# A nanobody against HlyU

The target was the transcriptional activator HlyU from Phreatobacter stygius, or possibly one domain of it.

Target sequence: MSFLKSLFGRRAASEEAKAPDPAHALEYKGFVIRATPFKNEGQFQTAGSIEKEIDGVRQEHKFLRADRHASFEDAVTFSLSKGRQIIDEQGDRVFR

The binder was a nanobody, numbered here sequentially along its chain.

Starting sequence: EVQLVESGGGLVQAGGSLRLSCVASGISISNKLFAWYRQPPGNERDWVATIYEDTTNYADSVKGRFTVSRDNAKNTLYLQMNSLEPEDTATYYCWDIPNKIWGQGTLVTVSS

Co-folded model of the target and the binder:
């Protein structure tokens, strides 16, 4: 099973408004970054996850930032950029 | 006004290759999140690939066979499709994720 498929199979997403969209995920240095910004007081808050399978075990680090954006695209783009930055700084240590 | 125009589709035999183009106007592709989707006949649109700067992601069904790239100077997104199979038959769309803008699509038919 692909790493992305296992993530999308965790919820009854077809009945929720915001199933994780695979189009908002990137593979980077062996990790998967997933942007999941959410609407907060008329703006979109930066949020996402960083995931990797290590020794057959799925590891996950969720992140949230105070940055808020007027547009959804800006929030998705910024969340992906932050995910890459966290991976560049911490690598596998992000899971500790 | 943002417009996306796909081209390069056609009839190809299984095992063949095609390169699709998506020309954007009214928006720069250079720092934007774009995707390719496809809609097989009688089915819903399926995600194919995403690109943000030089970072990409692919659906499992196309990984290793399809490659997304872009030419920022021409404001054009590409989808290189190799080792095509009949199940790749679909109308292919490029998609500006934040503005929810589709083009008219380009039909790819893969014959066995």
């Amino acid at each position: 099973m692909s790493f992305l498929k296992s993530l999308f199979g965790r919820r009854a997403a077809s009945e929720e408004a915001k199933a994780p969209d695979p189009a908002h995920a990137l593979e980077y240095k062996g990790f998967v970054i997933r942007a999941t910004p959410f609407k907060n007081e008329g703006q979109f808050q930066t949020a996402g996850s960083i995931e990797k399978e290590i020794d057959g075990v799925r590891q996950e680090h969720k992140f949230l930032r105070a940055d808020r954006h007027a547009s959804f695209e800006d929030a998705v783009t910024f969340s992906l950029s932050k995910g890459r930055q966290i991976i560049d700084e911490q690598g596998d240590r992000v899971f500790r | 006004e943002v417009q996306l125009v796909e081209s390069g589709g056609g009839l190809v035999q299984a095992g063949g290759s095609l390169r699709l183009s998506c020309v954007a106007s009214g928006i720069s592709i250079s720092n934007k999140l774009f995707a390719w989707y496809r809609q097989p006949p009688g089915n819903e649109r399926d995600w194919v690939a995403t690109i943000y700067e030089d970072t990409t992601n692919y659906a499992d069904s196309v990984k290793g066979r399809f490659t997304v790239s872009r030419d920022n100077a021409k404001n054009t997104l590409y989808l290189q499709m190799n080792s095509l199979e009949p199940e790749d038959t679909a109308t292919y769309y490029c998609w500006d994720i934040p503005n929810k803008i589709w083009g008219q699509g380009t039909l790819v038919t893969v014959s066995s």

The site combined a target loop (P22 to H24), strand residues (A25 to Y28, and I33) and a helical face running from E73 to R84. Every structure and binding outcome here was predicted from modeled complexes, and none was measured.

At the start, the nanobody's CDR2 bridged strand and helix, with its T56 making a backbone hydrogen bond to target E27. CDR1 and CDR3 reached the helix, and framework W47 rested on the loop. Each mutant was built on, and compared with, the best design so far, called the baseline.

## The target's loop and helical face

With T50E in CDR2, predicted affinity fell. Binder T50 had lain against target A23 and hydrogen bonded to its backbone, whereas the mutant could not be placed reliably. A longer, charged side chain probably suited this close approach poorly.

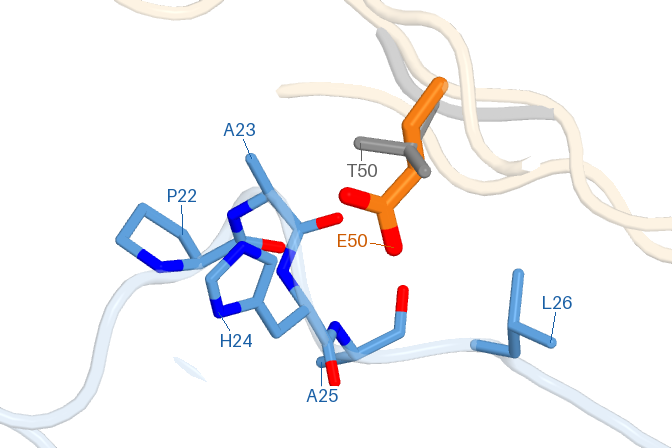
T50E beside target P22 to L26, overlaid on the earlier pose, with the old side chain gray, the new one orange and target residues blue. In every panel, a dashed line is a polar contact in that particular model; the text goes by what most predictions agree on, which may be fewer bonds.

The pair E53I and I97L was inferior by the score. In the binder, E53 had formed a salt bridge with target R84, and I97 of CDR3 had touched target A23 and H24. The mutant's binding mode was uncertain, and neither mutation could be singled out.

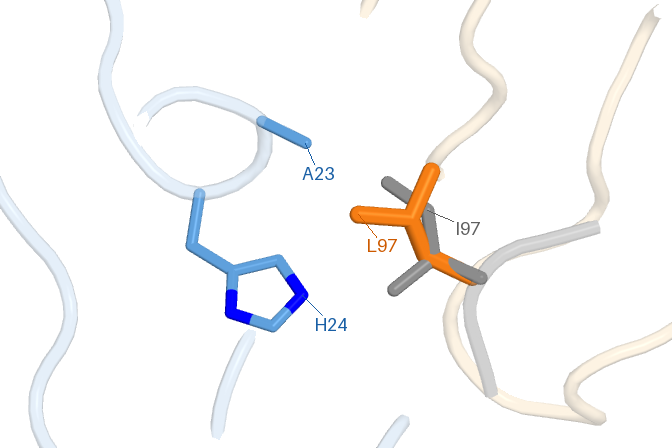
I97L near target A23 and H24, overlaid on the earlier pose.

L33F with D54H also lowered predicted affinity. L33, in CDR1, had rested on target V76 and L80, while binder D54 had no consistent partner. No dependable pose emerged. A ring may have crowded the helix, although the histidine could also have been responsible.

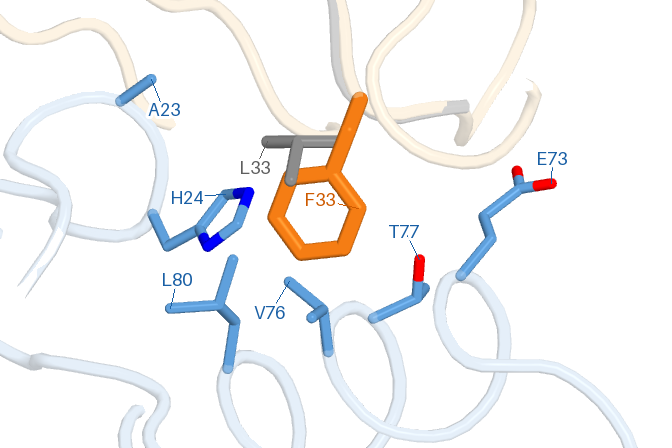
L33F near target A23, H24, V76 and L80, overlaid on the earlier pose.

## Between strand and helix

Y52F and N57G, both in CDR2, raised predicted affinity and gave a new baseline. Binder F52 kept the tyrosine's contacts with target L26, T77, L80 and R84, and added S81. Binder N57 had lain along target A25 to E27, hydrogen bonding to the A25 backbone, but glycine only grazed that stretch. Elsewhere, binder T55 gained packing against R84, while Y37 and I97 lost theirs against target A23. Shedding a hydroxyl may have suited the largely nonpolar patch, or glycine may have eased the fit.

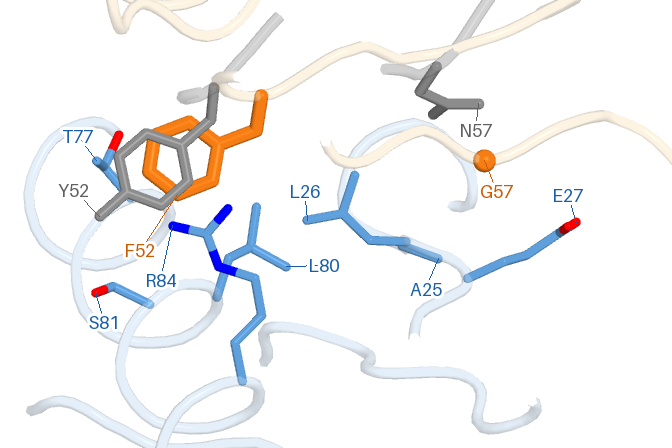
Y52F and N57G with target A25 to E27, T77, L80, S81 and R84.

Predicted affinity fell sharply with L33Y. The binder's leucine had been touching target L80, and the tyrosine mutant had no reliable placement. Taken with the earlier phenylalanine, this suggested little room for a ring against the helix.

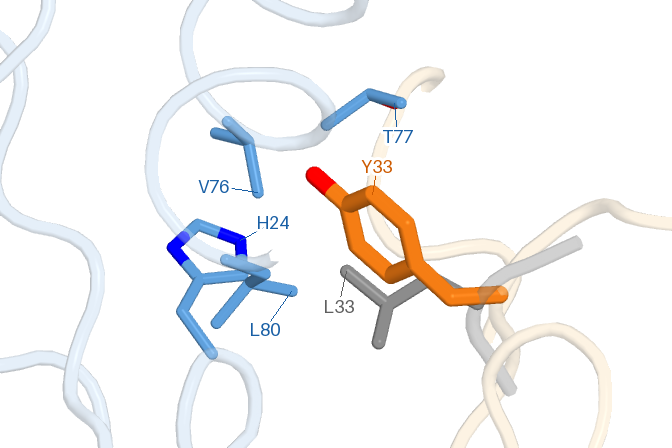
L33Y beside target H24, V76, T77 and L80.

F52V with P98E was far inferior by the score. Binder F52 had spanned target L26 and the helix, whereas P98 in CDR3 had only brushed target E73. The model found no convincing pose. Valine plausibly left a gap, and the new glutamate may have been repelled by E73.

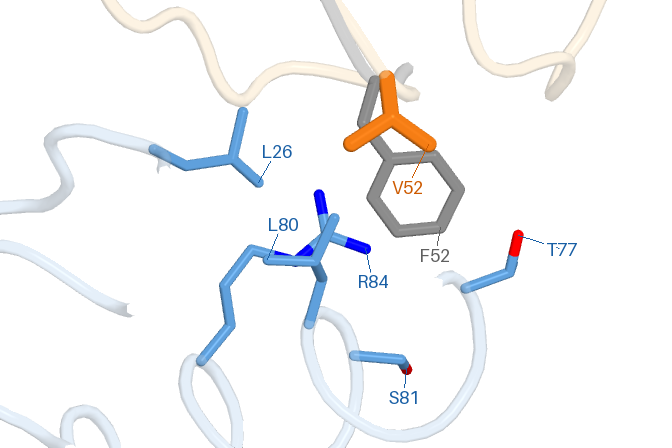
F52V among target L26, T77, L80, S81 and R84, overlaid on the earlier pose.

T55K alone caused a large fall in predicted affinity. Binder T55 had nestled against target L26, Y28 and R84, hydrogen bonding to the arginine. With lysine the complex became uncertain, probably because a positive charge was unwelcome among nonpolar side chains and next to R84.

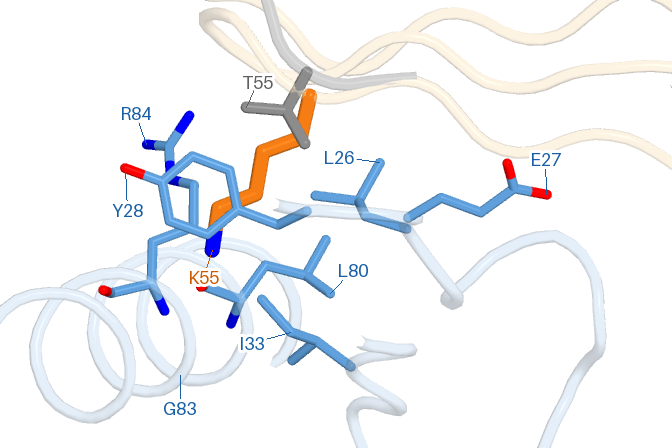
T55K near target L26, Y28, I33, L80 and R84, overlaid on the earlier pose.

F52L with T55N was inferior by the score. Binder L52 retained target L26 and R84 but lost T77, L80 and S81. Binder N55 kept L26, Y28 and the hydrogen bond to R84, without packing on that arginine. The nanobody shifted, its Y37 gaining a hydrogen bond to target H24 and its T50 losing the one to A23. Reduced coverage of the helix was a plausible cost, though the two mutations were not separated.

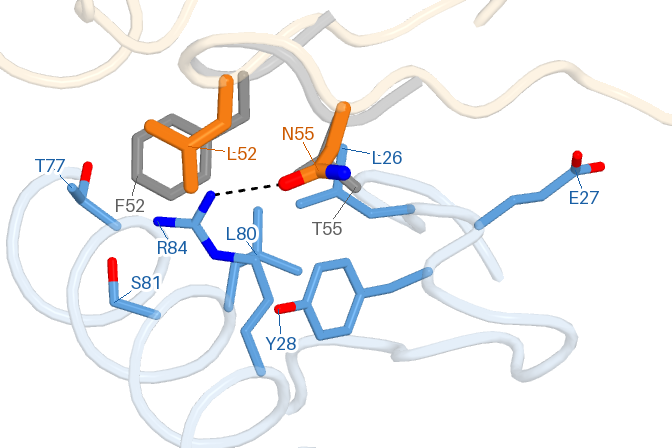
F52L and T55N with target L26 to Y28, T77, L80, S81 and R84.

## Along the target's strand

For T50F with Y58H, predicted affinity dropped steeply. Binder T50 had still held the backbone of target A23, while Y58 had scarcely reached target E27. The mutant's position was unresolved. Phenylalanine removed the hydroxyl and added bulk, which made it the likelier culprit.

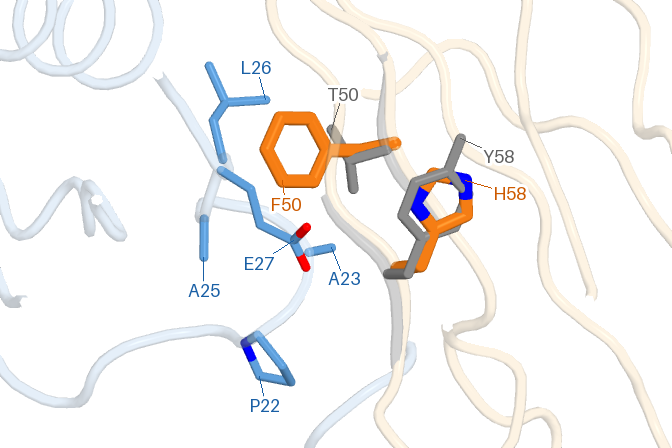
T50F and Y58H near target P22, A23 and A25 to E27, overlaid on the earlier pose.

G57L combined with P98F proved far inferior by the score. Binder G57 had skimmed target A25 to E27, and P98 had made only glancing contact with E73. No trustworthy complex resulted, and either larger side chain could have obstructed the approach.

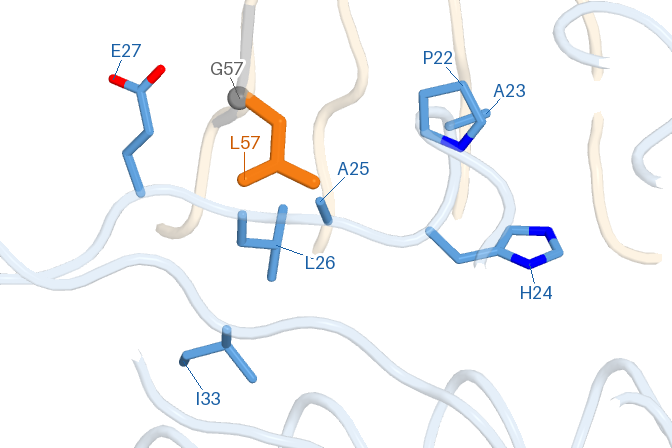
G57L near target P22 to E27 and I33, overlaid on the earlier pose.

G57Y by itself sent predicted affinity sharply down. Where the binder's glycine had passed lightly over the target strand, tyrosine yielded no settled pose. The sparse contact at this position apparently did not mean there was room to fill.

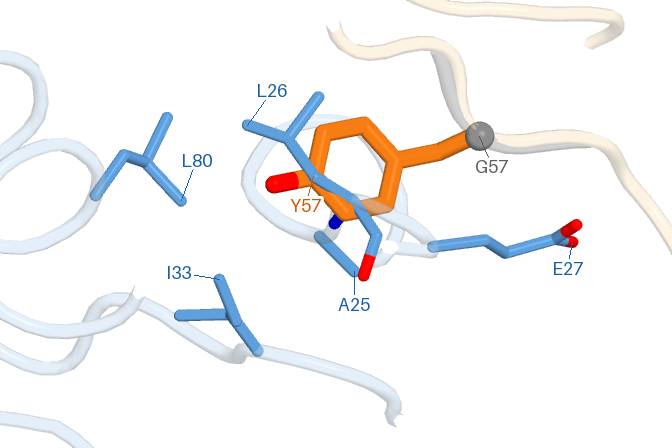
G57Y near target A25 to E27, I33 and L80, overlaid on the earlier pose.

T55L together with I97L produced a large rise in predicted affinity, and both entered the baseline. Binder L55 gave up the hydrogen bond to target R84 but kept packing against L26, Y28 and R84, and now reached target I33. Binder L97, like the isoleucine, made only light contact. The pose shifted, so that binder D54 met Y28 and formed a salt bridge with R84, while F52 lost L26 and R84, and binder L33 eased off L80. Leucine at 55 seemed to fill a hydrophobic recess better, with D54 supplying the arginine's polar partner.

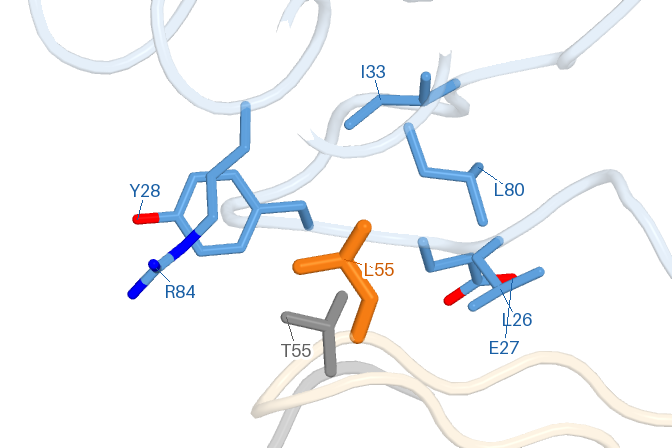
T55L among target L26 to Y28, I33, L80 and R84.

## CDR1 and the surroundings of target R84

L33G with E53L lowered predicted affinity. Binder L33 had lightly touched target V76, T77 and L80, and glycine kept no steady contact. Binder L53 replaced the salt bridge to R84 with packing, and K100 of CDR3 gained contact with target E73.

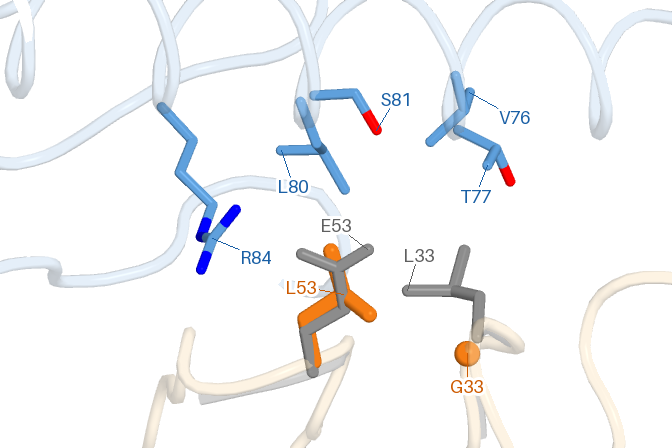
E53L and L33G with target V76, T77, L80, S81 and R84.

Paired with N31G, E53L was superior by the score, and this mutant became the baseline. Binder L53 again traded the salt bridge for packing on target R84, while position 31 in CDR1 had no lasting contact before or after. The glutamate was thus dispensable here, perhaps because binder D54 could pair with R84. The comparison also cast suspicion on L33G in the preceding mutant, although N31G may have brought a benefit of its own.

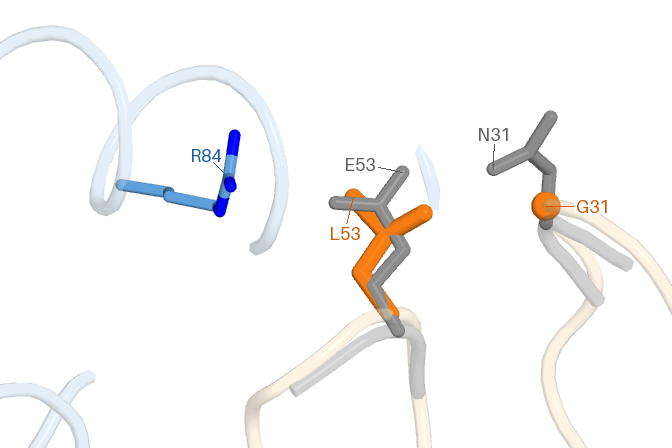
E53L and N31G with target R84.

Predicted affinity rose with K32H, which was carried forward. Binder K32 had formed a salt bridge with target E73 in the starting design, but by now had no steady partner, and neither did histidine. Binder L97 gained target V76, while F52 lost S81. These indirect changes did not clearly explain the improvement.

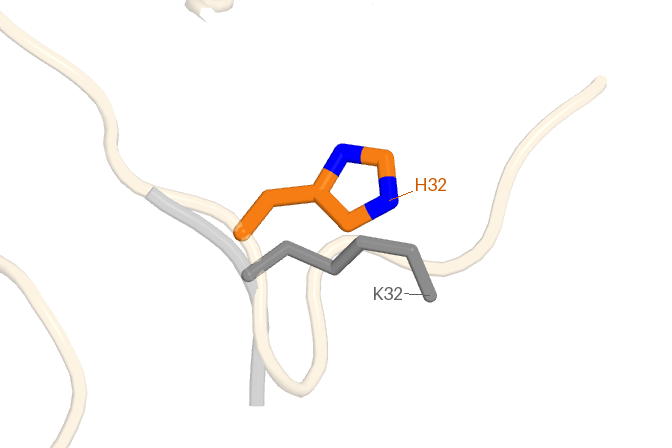
K32H, with no target residue near enough to be drawn.

The reversion L55T was far inferior by the score. Binder T55 still touched target L26, Y28 and R84, and added E27, but it no longer reached target I33. Binder D54 lost its packing on Y28, although F52 regained R84. This single mutation isolated the value of leucine at 55, which probably lay in filling the recess more deeply.

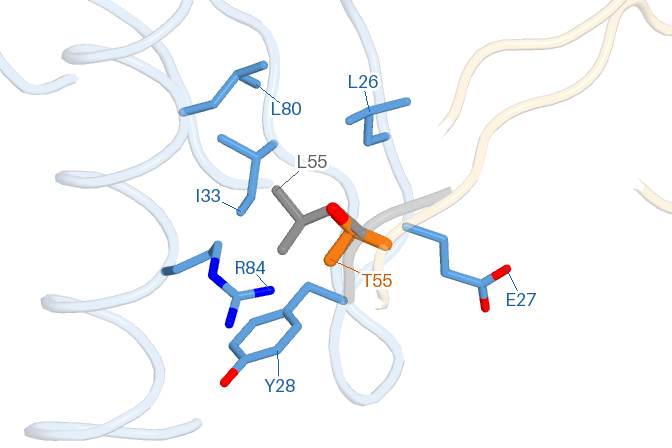
L55T among target L26 to Y28, I33, L80 and R84.

## The assembled interface

The best design carried N31G, K32H, Y52F, E53L, T55L, N57G and I97L. Its predicted affinity was far above the starting design's, and its interface was modeled with confidence.

Final sequence: EVQLVESGGGLVQAGGSLRLSCVASGISISGHLFAWYRQPPGNERDWVATIFLDLTGYADSVKGRFTVSRDNAKNTLYLQMNSLEPEDTATYYCWDLPNKIWGQGTLVTVSS

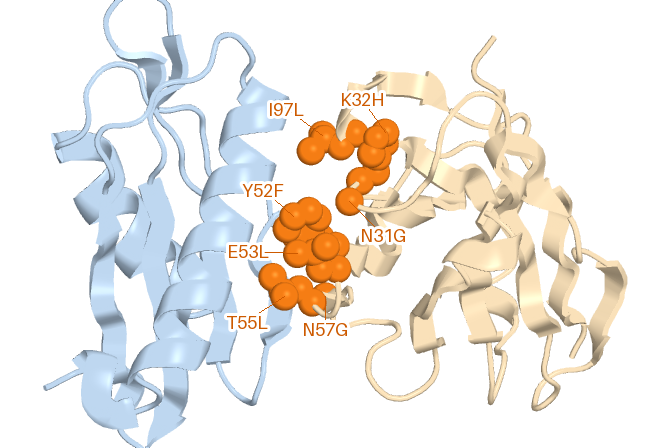
The whole final complex, with the target pale blue, the binder pale orange and side chains that differ from the start as orange spheres.

The predictions favored an interface carried mainly by CDR2. The clearest preference was for leucine at binder position 55, against target L26, Y28, I33 and R84. Around it, they favored an aromatic F52 on target T77 and L80, an acidic D54 paired with R84, and the backbone hydrogen bond from binder T56 to target E27. A small hydroxyl-bearing T50 held the A23 backbone, and W47 covered target P22 and A23. At the helix, binder L97 met target E73 and V76, with K100 also touching E73.

The predictions argued against lysine or threonine at binder position 55, bulk at 57, glutamate at 50 and tyrosine at 33. Less certainly, since these mutations came in pairs, they disfavored a ring at 50, a smaller side chain at 52, and phenylalanine or glycine at 33.